# Substitutions in a nanobody designed against a CENP-V/GFA domain protein

The target is a CENP-V/GFA domain-containing protein from Gammaproteobacteria. The site is a patch of beta strands with short helical and loop segments, where aromatic and aliphatic side chains sit among charged ones.

Target sequence: MNTGSCLCGKVTYQIKGALGDVRYCYCETCRKASGSAFSANAKIPQQHFTLLRGWESLSRYESRPGKYRYFCSCCGSPIYVTVREEPDLVRVRLGGLNFEPETAITAHMWVDEKPLWHVIHDDPPQYPDVYDGSLD

Starting nanobody: QVQLQESGGGLVQAGGSLRLSCAASAAIFRTYIMGWYRQAPGKERAAAAAALPDGVIFAADSVKGRFTISRDNAKNTVYLQMNSLKPEDTAVYYCAAKSLRIGGPSYWGQGTQVTVSS

Predicted complex (target, then binder):
Amino acid sequence: MNTGSCLCGKVTYQIKGALGDVRYCYCETCRKASGSAFSANAKIPQQHFTLLRGWESLSRYESRPGKYRYFCSCCGSPIYVTVREEPDLVRVRLGGLNFEPETAITAHMWVDEKPLWHVIHDDPPQYPDVYDGSLD
Amino acid sequence: QVQLQESGGGLVQAGGSLRLSCAASAAIFRTYIMGWYRQAPGKERAAAAAALPDGVIFAADSVKGRFTISRDNAKNTVYLQMNSLKPEDTAVYYCAAKSLRIGGPSYWGQGTQVTVSS
Repeated sequence: MNTGSCLCGKVTYQIKGALGDVRYCYCETCRKASGSAFSANAKIPQQHFTLLRGWESLSRYESRPGKYRYFCSCCGSPIYVTVREEPDLVRVRLGGLNFEPETAITAHMWVDEKPLWHVIHDDPPQYPDVYDGSLD
Repeated sequence: QVQLQESGGGLVQAGGSLRLSCAASAAIFRTYIMGWYRQAPGKERAAAAAALPDGVIFAADSVKGRFTISRDNAKNTVYLQMNSLKPEDTAVYYCAAKSLRIGGPSYWGQGTQVTVSS
């Protein structure tokens, strides 16, 4: 059973199927939302993401029109993001996973906004912004 | 004025089905989590199912496979389809709308009685 949770455990979810491509995003909004040099996320079909517990503890922040960042209101853990232009997808924040996905990182996005204190040491491609015309 | 309009309750034989409806204003429906709670006699109110505005859903273990929540965006209405009803499903069912903003309000319907006879 592939599950994830927030830090306090109030919000839990299940992920069906493979995560597919895992991407790191270095844009300023992702850094501030995650408290890190980057966010690690994967787009999955909405039907593959199911809440198991704690929906009452979810809140969201609209970081730009139509982009919603969901988090646990008790402990602040980021959970997932939705974008209005991609209504059938959710972007899962990988830090909450309670399992090891079989997927490796496939790209570094928004490297032009990467902080100087962080160094990328692996081989996947680095893009100054988005690499395939997808929404941020 | 926030008002949640529940309908569809009633008396049904065990094994039967009911469909609850809850209509809300477009503003509430578009931006709030819409959910169903139930309160059985002598018990605390508990969440049965919920649907987020993006379509992500929750269903309690006690109702999984029997109850299905769905949203009709054209009618600003959330439905709870209740199949294979059991006497222990007897409760007052409340529609609720919970804000996704920090510190935002929650709204409750007046409740609709569901009674499952054996």

Numbering runs sequentially along each chain and follows no antibody scheme. All structures are computed, and each outcome comes from comparing how a structure prediction model rates the interfaces, with nothing measured.

At the start, the nanobody's CDR2 lies along the target strand carrying L51, CDR3 meets the strand carrying R60, and several binder side chains gather around target W55. Each trial changes the working design, meaning the best one so far, which is initially the starting nanobody.

Trial 1. L100W, in CDR3, makes predicted binding much weaker. The original leucine rests against target L58, S59, R60 and Y70, while its backbone hydrogen bonds to that of R60. With tryptophan, the model cannot place the nanobody reliably, so there are no new contacts to inspect. The large indole may not fit where the chains run so close.

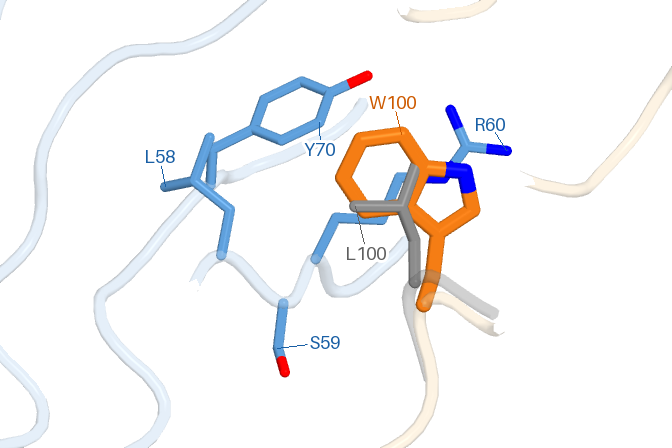
L100W beside target L58, S59, R60 and Y70, with the old side chain in gray, the new one in orange and target residues in blue. Throughout, dashed lines are the polar contacts of just the one model drawn; a bond that most other predictions lack is treated as absent in the text.

Trial 2. With L100I, predicted affinity decreases sharply, and again no dependable complex emerges. Isoleucine matches leucine in size and hydrophobicity but branches closer to the backbone. That suggests shape matters in the space beside target R60 and Y70.

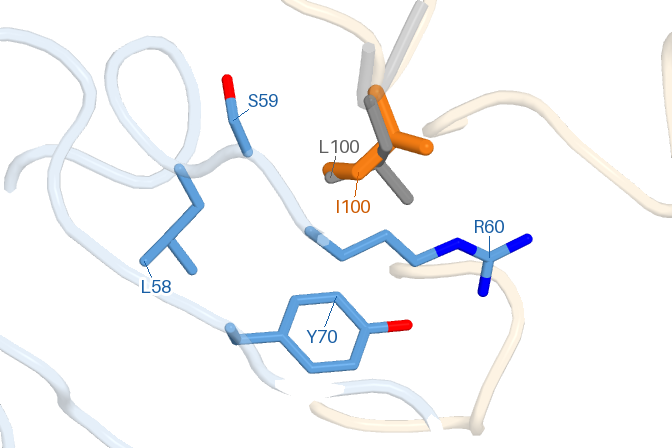
L100I with target L58, S59, R60 and Y70.

Trial 3. L100S leaves the nanobody far less likely to bind, by the model, and its placement is uncertain. Serine is small and polar, so it probably cannot cover the target surface that leucine does. The working design keeps L100.

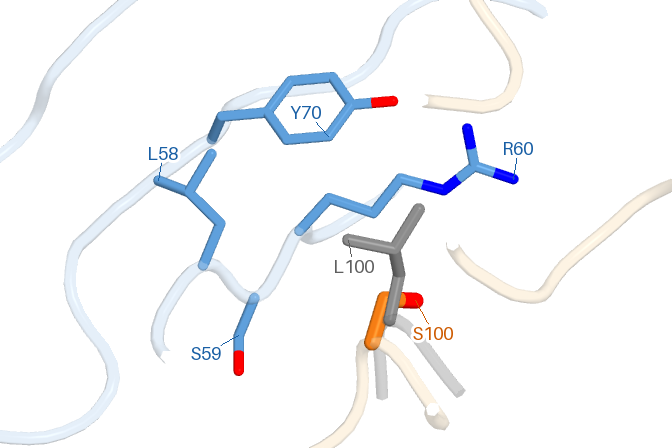
L100S near target L58, S59, R60 and Y70.

Trial 4. I33Y, in CDR1, is predicted to destabilize the complex severely. The isoleucine leans on target W55, whereas the tyrosine variant has no trustworthy binding mode. Several binder residues already surround that tryptophan, and an added ring may crowd them.

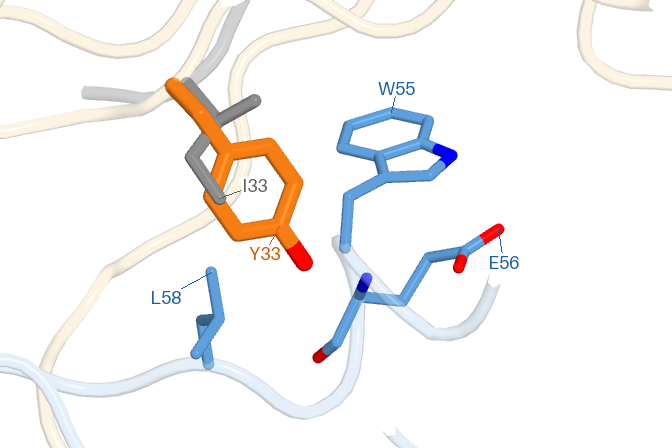
I33Y with target W55, E56 and L58.

Trial 5. L52T, in CDR2, makes predicted binding stronger. The binder's leucine touches target Y70 and so does the threonine, so the contacts do not explain the gain. A shorter, more polar side chain may sit more comfortably here. T52 joins the working design.

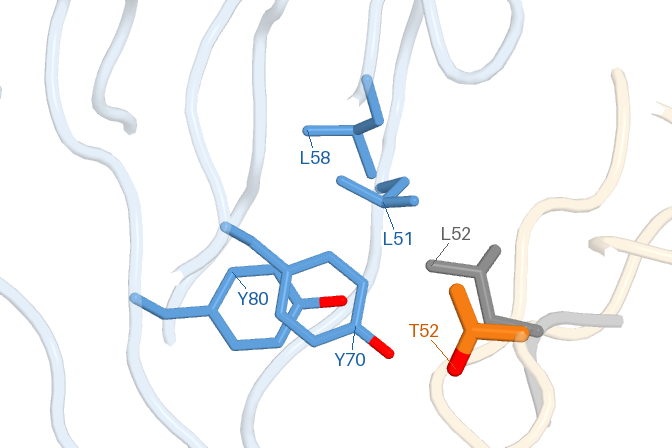
L52T among target L51, L58, Y70 and Y80.

Trial 6. F58L, also in CDR2, increases predicted affinity by a large margin. The phenylalanine lies against target L51, L52 and W55, and the leucine keeps L51 and W55. The gains appear elsewhere: binder A59 forms a backbone hydrogen bond with the backbone of target L51, binder K64 hydrogen bonds to target Q14, and binder A96 reaches W55. Removing the ring plausibly lets CDR2 settle closer to the target strand while preserving hydrophobic contact. The substitution is kept.

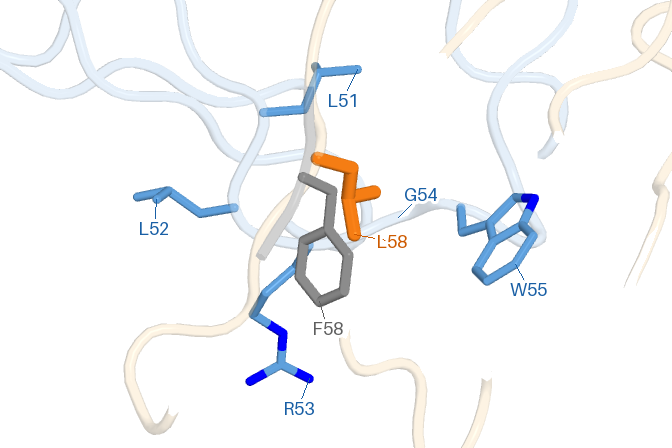
F58L alongside target L51, L52, R53, G54 and W55.

Trial 7. T31D+I33G+D54E, spanning CDR1 and CDR2, is predicted to stabilize the complex. T31 only grazes target R60, while D31 makes a hydrogen bond to it involving the backbone. G33 gives up most of the isoleucine's contact with target W55. E54 retains the aspartate's salt bridge to R60 and its hydrogen bonds to target Q46 and Y70, but lets go of T82.

Around them, binder T52 gains W55 and binder L58 gains target L52 and R53, while binder A96 loses W55 and L100 loses Y70. Acidic groups suit the neighborhood of an arginine, but no single substitution can be credited. All three enter the working design.

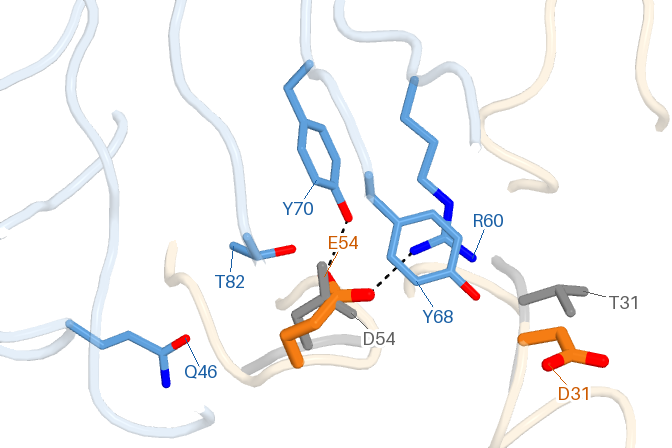
D54E and T31D with target Q46, R60, Y68, Y70 and T82.

Trial 8. Predicted binding is much weaker with P53D, in CDR2. The proline only skims target R60 and Y70, whereas the aspartate forms a salt bridge with R60. Meanwhile, binder R30 replaces D31 in hydrogen bonding to R60, T52 loses target W55, and binder Y37 stops resting against target E56. Proline may be holding the loop in shape, or another acid beside D31 and E54 may be too many.

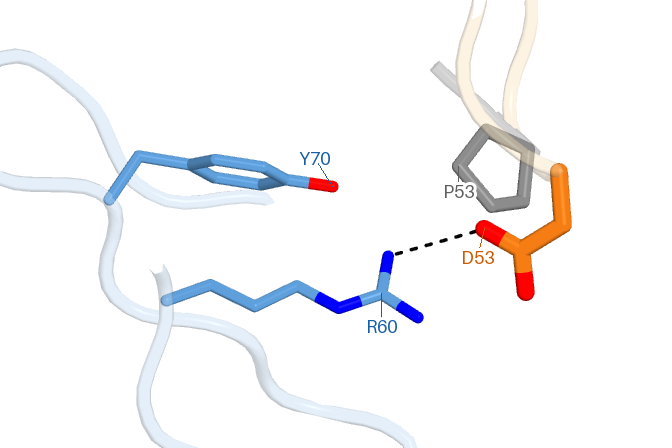
P53D next to target R60 and Y70.

Trial 9. G55R, in CDR2, decreases predicted affinity. Glycine and arginine both make only marginal contact with target Q46, so the contacts offer no explanation. Glycine can adopt backbone angles that other residues find costly, which may help this loop turn.

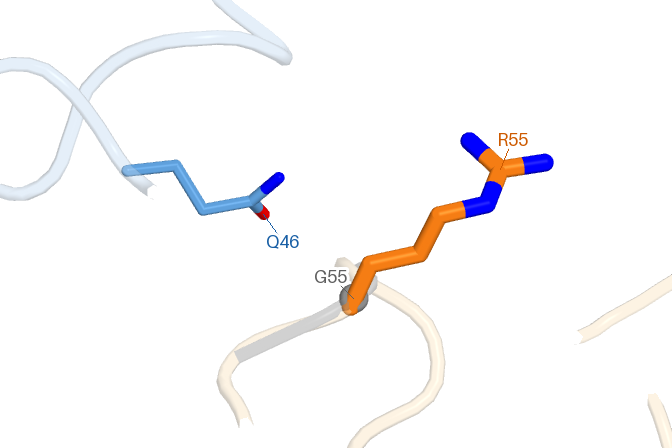
G55R near target Q46.

Trial 10. I102N, in CDR3, leaves predicted binding about the same. The isoleucine lies across target S59, F71 and S73. Asparagine keeps F71, loses S73 and hydrogen bonds to S59, while binder L100 regains target Y70. Polar contact seems to make up for the lost hydrophobic contact, and the working design stays with I102.

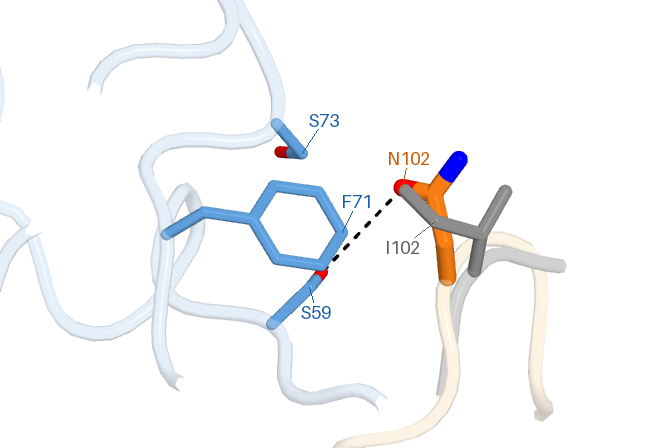
I102N with target S59, F71 and S73.

Trial 11. L100Y is predicted to destabilize the complex greatly. The leucine at this stage contacts target R60 through both side chain and backbone. Tyrosine preserves this, adds target W55, L58, S59 and Y70, and hydrogen bonds to W55. However, binder Y37 loses its packing against target E56, T52 loses W55, and I102 loses S73. The ring appears to win its contacts by displacing its neighbors.

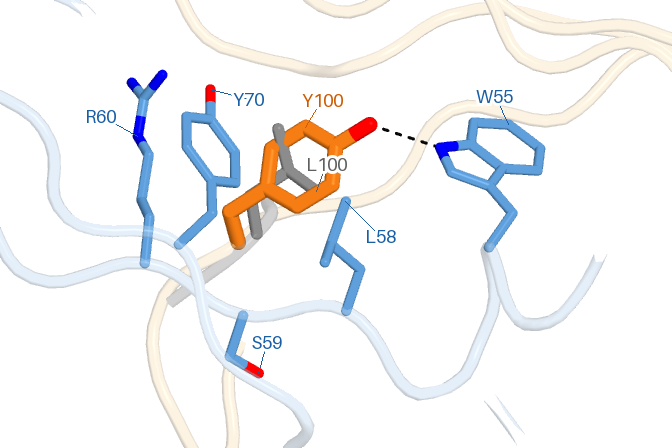
L100Y among target W55, L58, S59, R60 and Y70.

Trial 12. T52V makes the nanobody much less likely to bind, by the model. Threonine sits against target W55 and Y70, but valine merely brushes target L58 and Y80. Binder E54 and V56 both lose contacts with target Q46, and D31 trades its hydrogen bond to R60 for a salt bridge. Valine is nearly threonine's shape, and leucine also did less well here, so the hydroxyl probably matters, although no hydrogen bond from it to the target is seen.

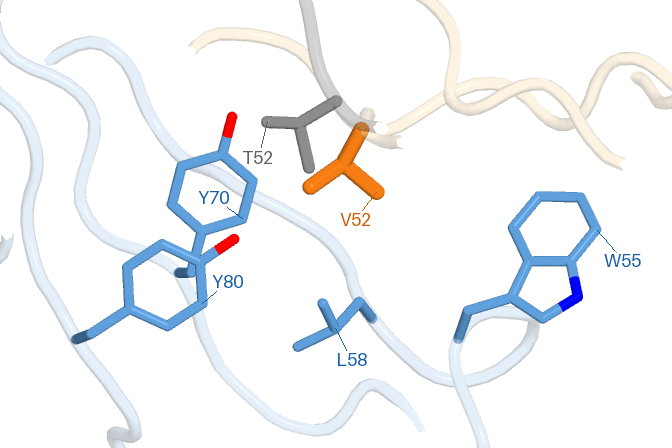
T52V with target W55, L58, Y70 and Y80.

Trial 13. For P53R+I57M+L100Y, predicted affinity falls steeply. In the working design, P53 lies at the fringe of target R60 and Y70, I57 pairs its backbone with target L51, and L100 does the same with R60. The variant yields no reliable complex. L100Y alone was already very costly, so little can be concluded about the other two substitutions.

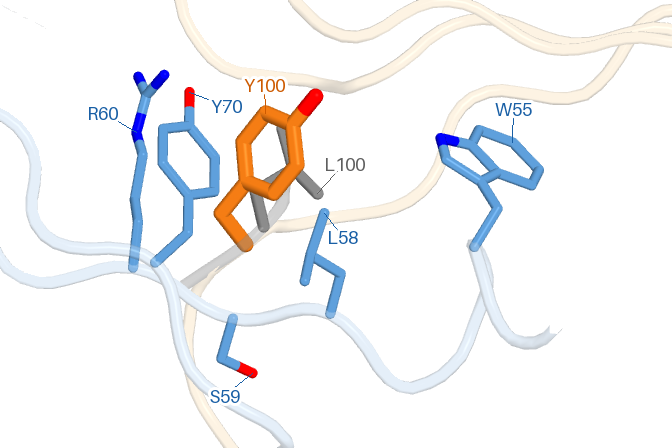
L100Y, one of this trial's substitutions, with target W55, L58, S59, R60 and Y70.

Trial 14. K98D, in CDR3, greatly weakens predicted binding. The lysine stretches along target W55 and E56 and hydrogen bonds to the backbone of target L58. Aspartate is left with only a faint touch on W55, while binder Y37 loses its packing against E56 and I102 loses target S59. It is probably too short, cannot donate that hydrogen bond, and brings negative charge near E56.

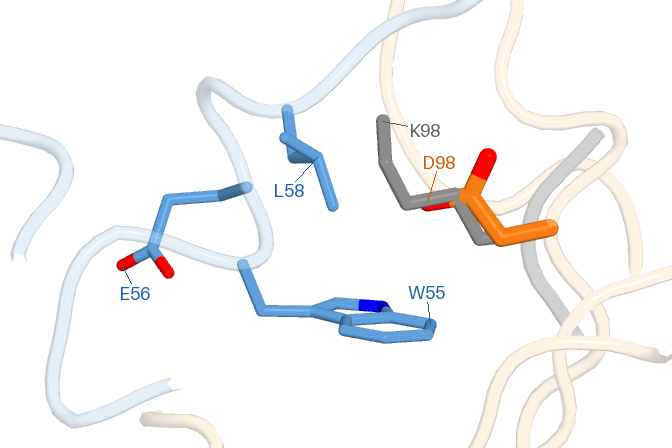
K98D beside target W55, E56 and L58.

Trial 15. A59F+K98Q+I102V, across CDR2 and CDR3, is less likely to bind, by the model. F59 keeps the alanine's backbone bond to target L51. Q98 stays against target W55 and hydrogen bonds to the backbones of W55 and target L58, but lacks the lysine's contact with E56, against which binder Y37 also stops packing. V102 retains only F71 of the isoleucine's partners. Glutamine seems to do part of lysine's job, though the loss cannot be assigned to any one substitution.

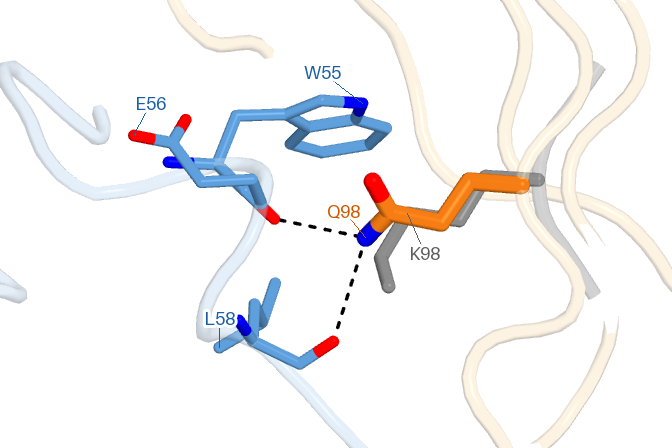
K98Q with target W55, E56 and L58.

Trial 16. G55D+K98R+L100Q is predicted to be strongly destabilizing. It replaces the glycine near target Q46, the lysine along W55 and E56, and the leucine against R60, and the model finds no convincing arrangement for the result. Each position has proved sensitive on its own, so this does not show whether arginine could stand in for K98.

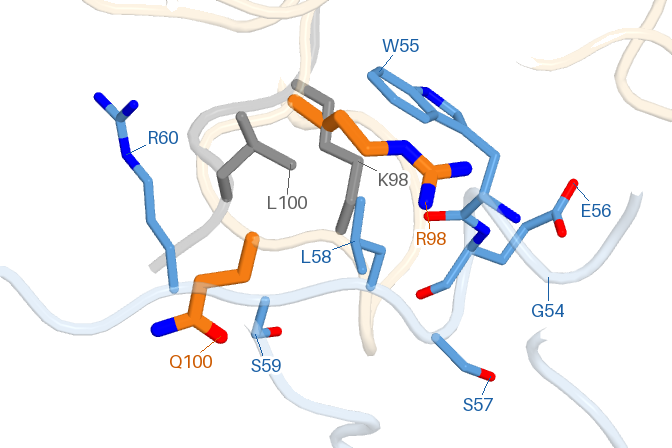
L100Q and K98R, laid onto the working design's pose, with target G54 through R60.

Trial 17. K98I brings a large decrease in predicted affinity, with no dependable placement on the target. Isoleucine is hydrophobic enough to suit target W55, but it lacks lysine's reach, its charge and the amine that bonds to the backbone of target L58. Hydrophobicity alone appears insufficient here.

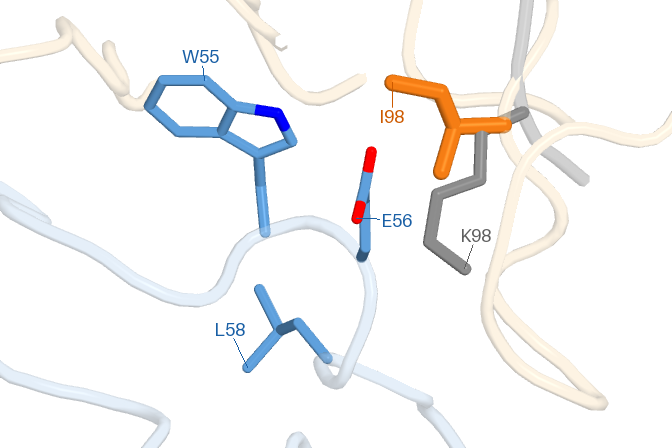
K98I near target W55, E56 and L58.

Trial 18. With G55A+L58M+K98E, predicted binding is far weaker. A55, like the glycine, hardly meets target Q46. M58 keeps target L51 and W55 but loses the leucine's contacts with target L52 and R53. E98 only grazes W55 and E56 and drops the lysine's hydrogen bond. Binder A59 also loses its backbone bond to L51, and D31 its bond to target R60. An acid at position 98 is a plausible culprit, given K98D, but the other substitutions may contribute.

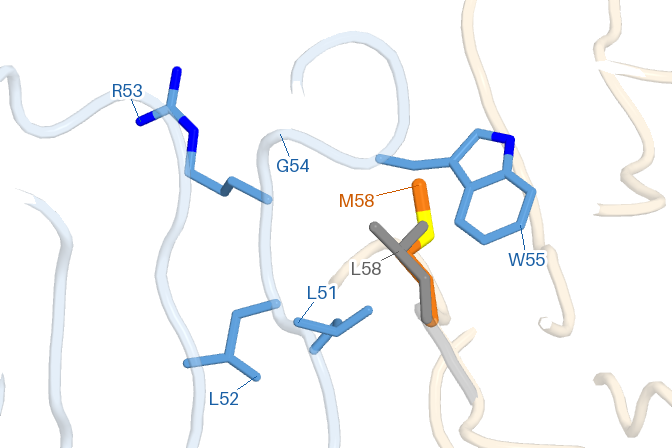
L58M alongside target L51, L52, R53, G54 and W55.

The best design overall is the one from trial 7, which carries T31D+I33G+L52T+D54E+F58L. Its predicted binding is much stronger than that of the starting nanobody, and the model is confident about its interface.

Final nanobody: QVQLQESGGGLVQAGGSLRLSCAASAAIFRDYGMGWYRQAPGKERAAAAAATPEGVILAADSVKGRFTISRDNAKNTVYLQMNSLKPEDTAVYYCAAKSLRIGGPSYWGQGTQVTVSS

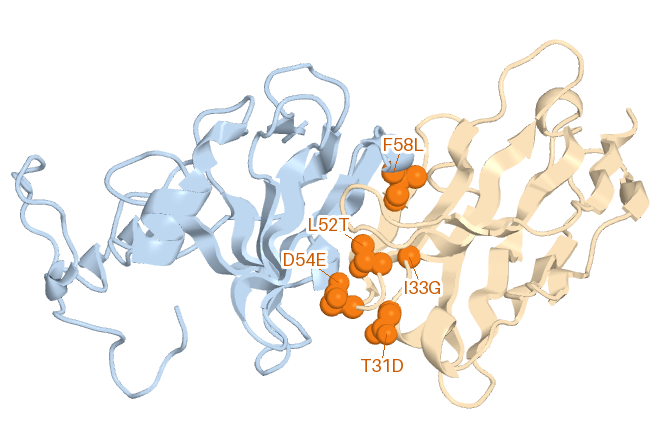
The whole final complex, with the target in pale blue, the binder in pale orange and the side chains that differ from the start as orange spheres.

Against this target, the predictions favor a binder that makes backbone hydrogen bonds to two strands, through binder I57 and A59 to target L51 and through binder L100 to target R60. Between them, target W55 is enclosed by binder Y37, A50, T52, L58 and K98. Binder V56 adds hydrophobic contact with target F49, L51 and Y80, and framework D61 and K64 pair with target R53 and Q14.

The clearest preferences are for leucine over phenylalanine at binder position 58, small polar threonine at 52, long positive lysine at 98, and leucine specifically at 100. Proline at 53 and glycine at 55 are best retained despite their scant contacts. D31 and E54 near target R60 are favored as a set with G33, while position 102 accepts either isoleucine or asparagine.

The predictions argue against aromatic rings at binder positions 33 and 100, an acid at 53 or 98, and purely hydrophobic replacements for T52 or K98. They also caution against judging a substitution by its own new contacts, since an added salt bridge or a better-connected ring can come with losses across the rest of the interface.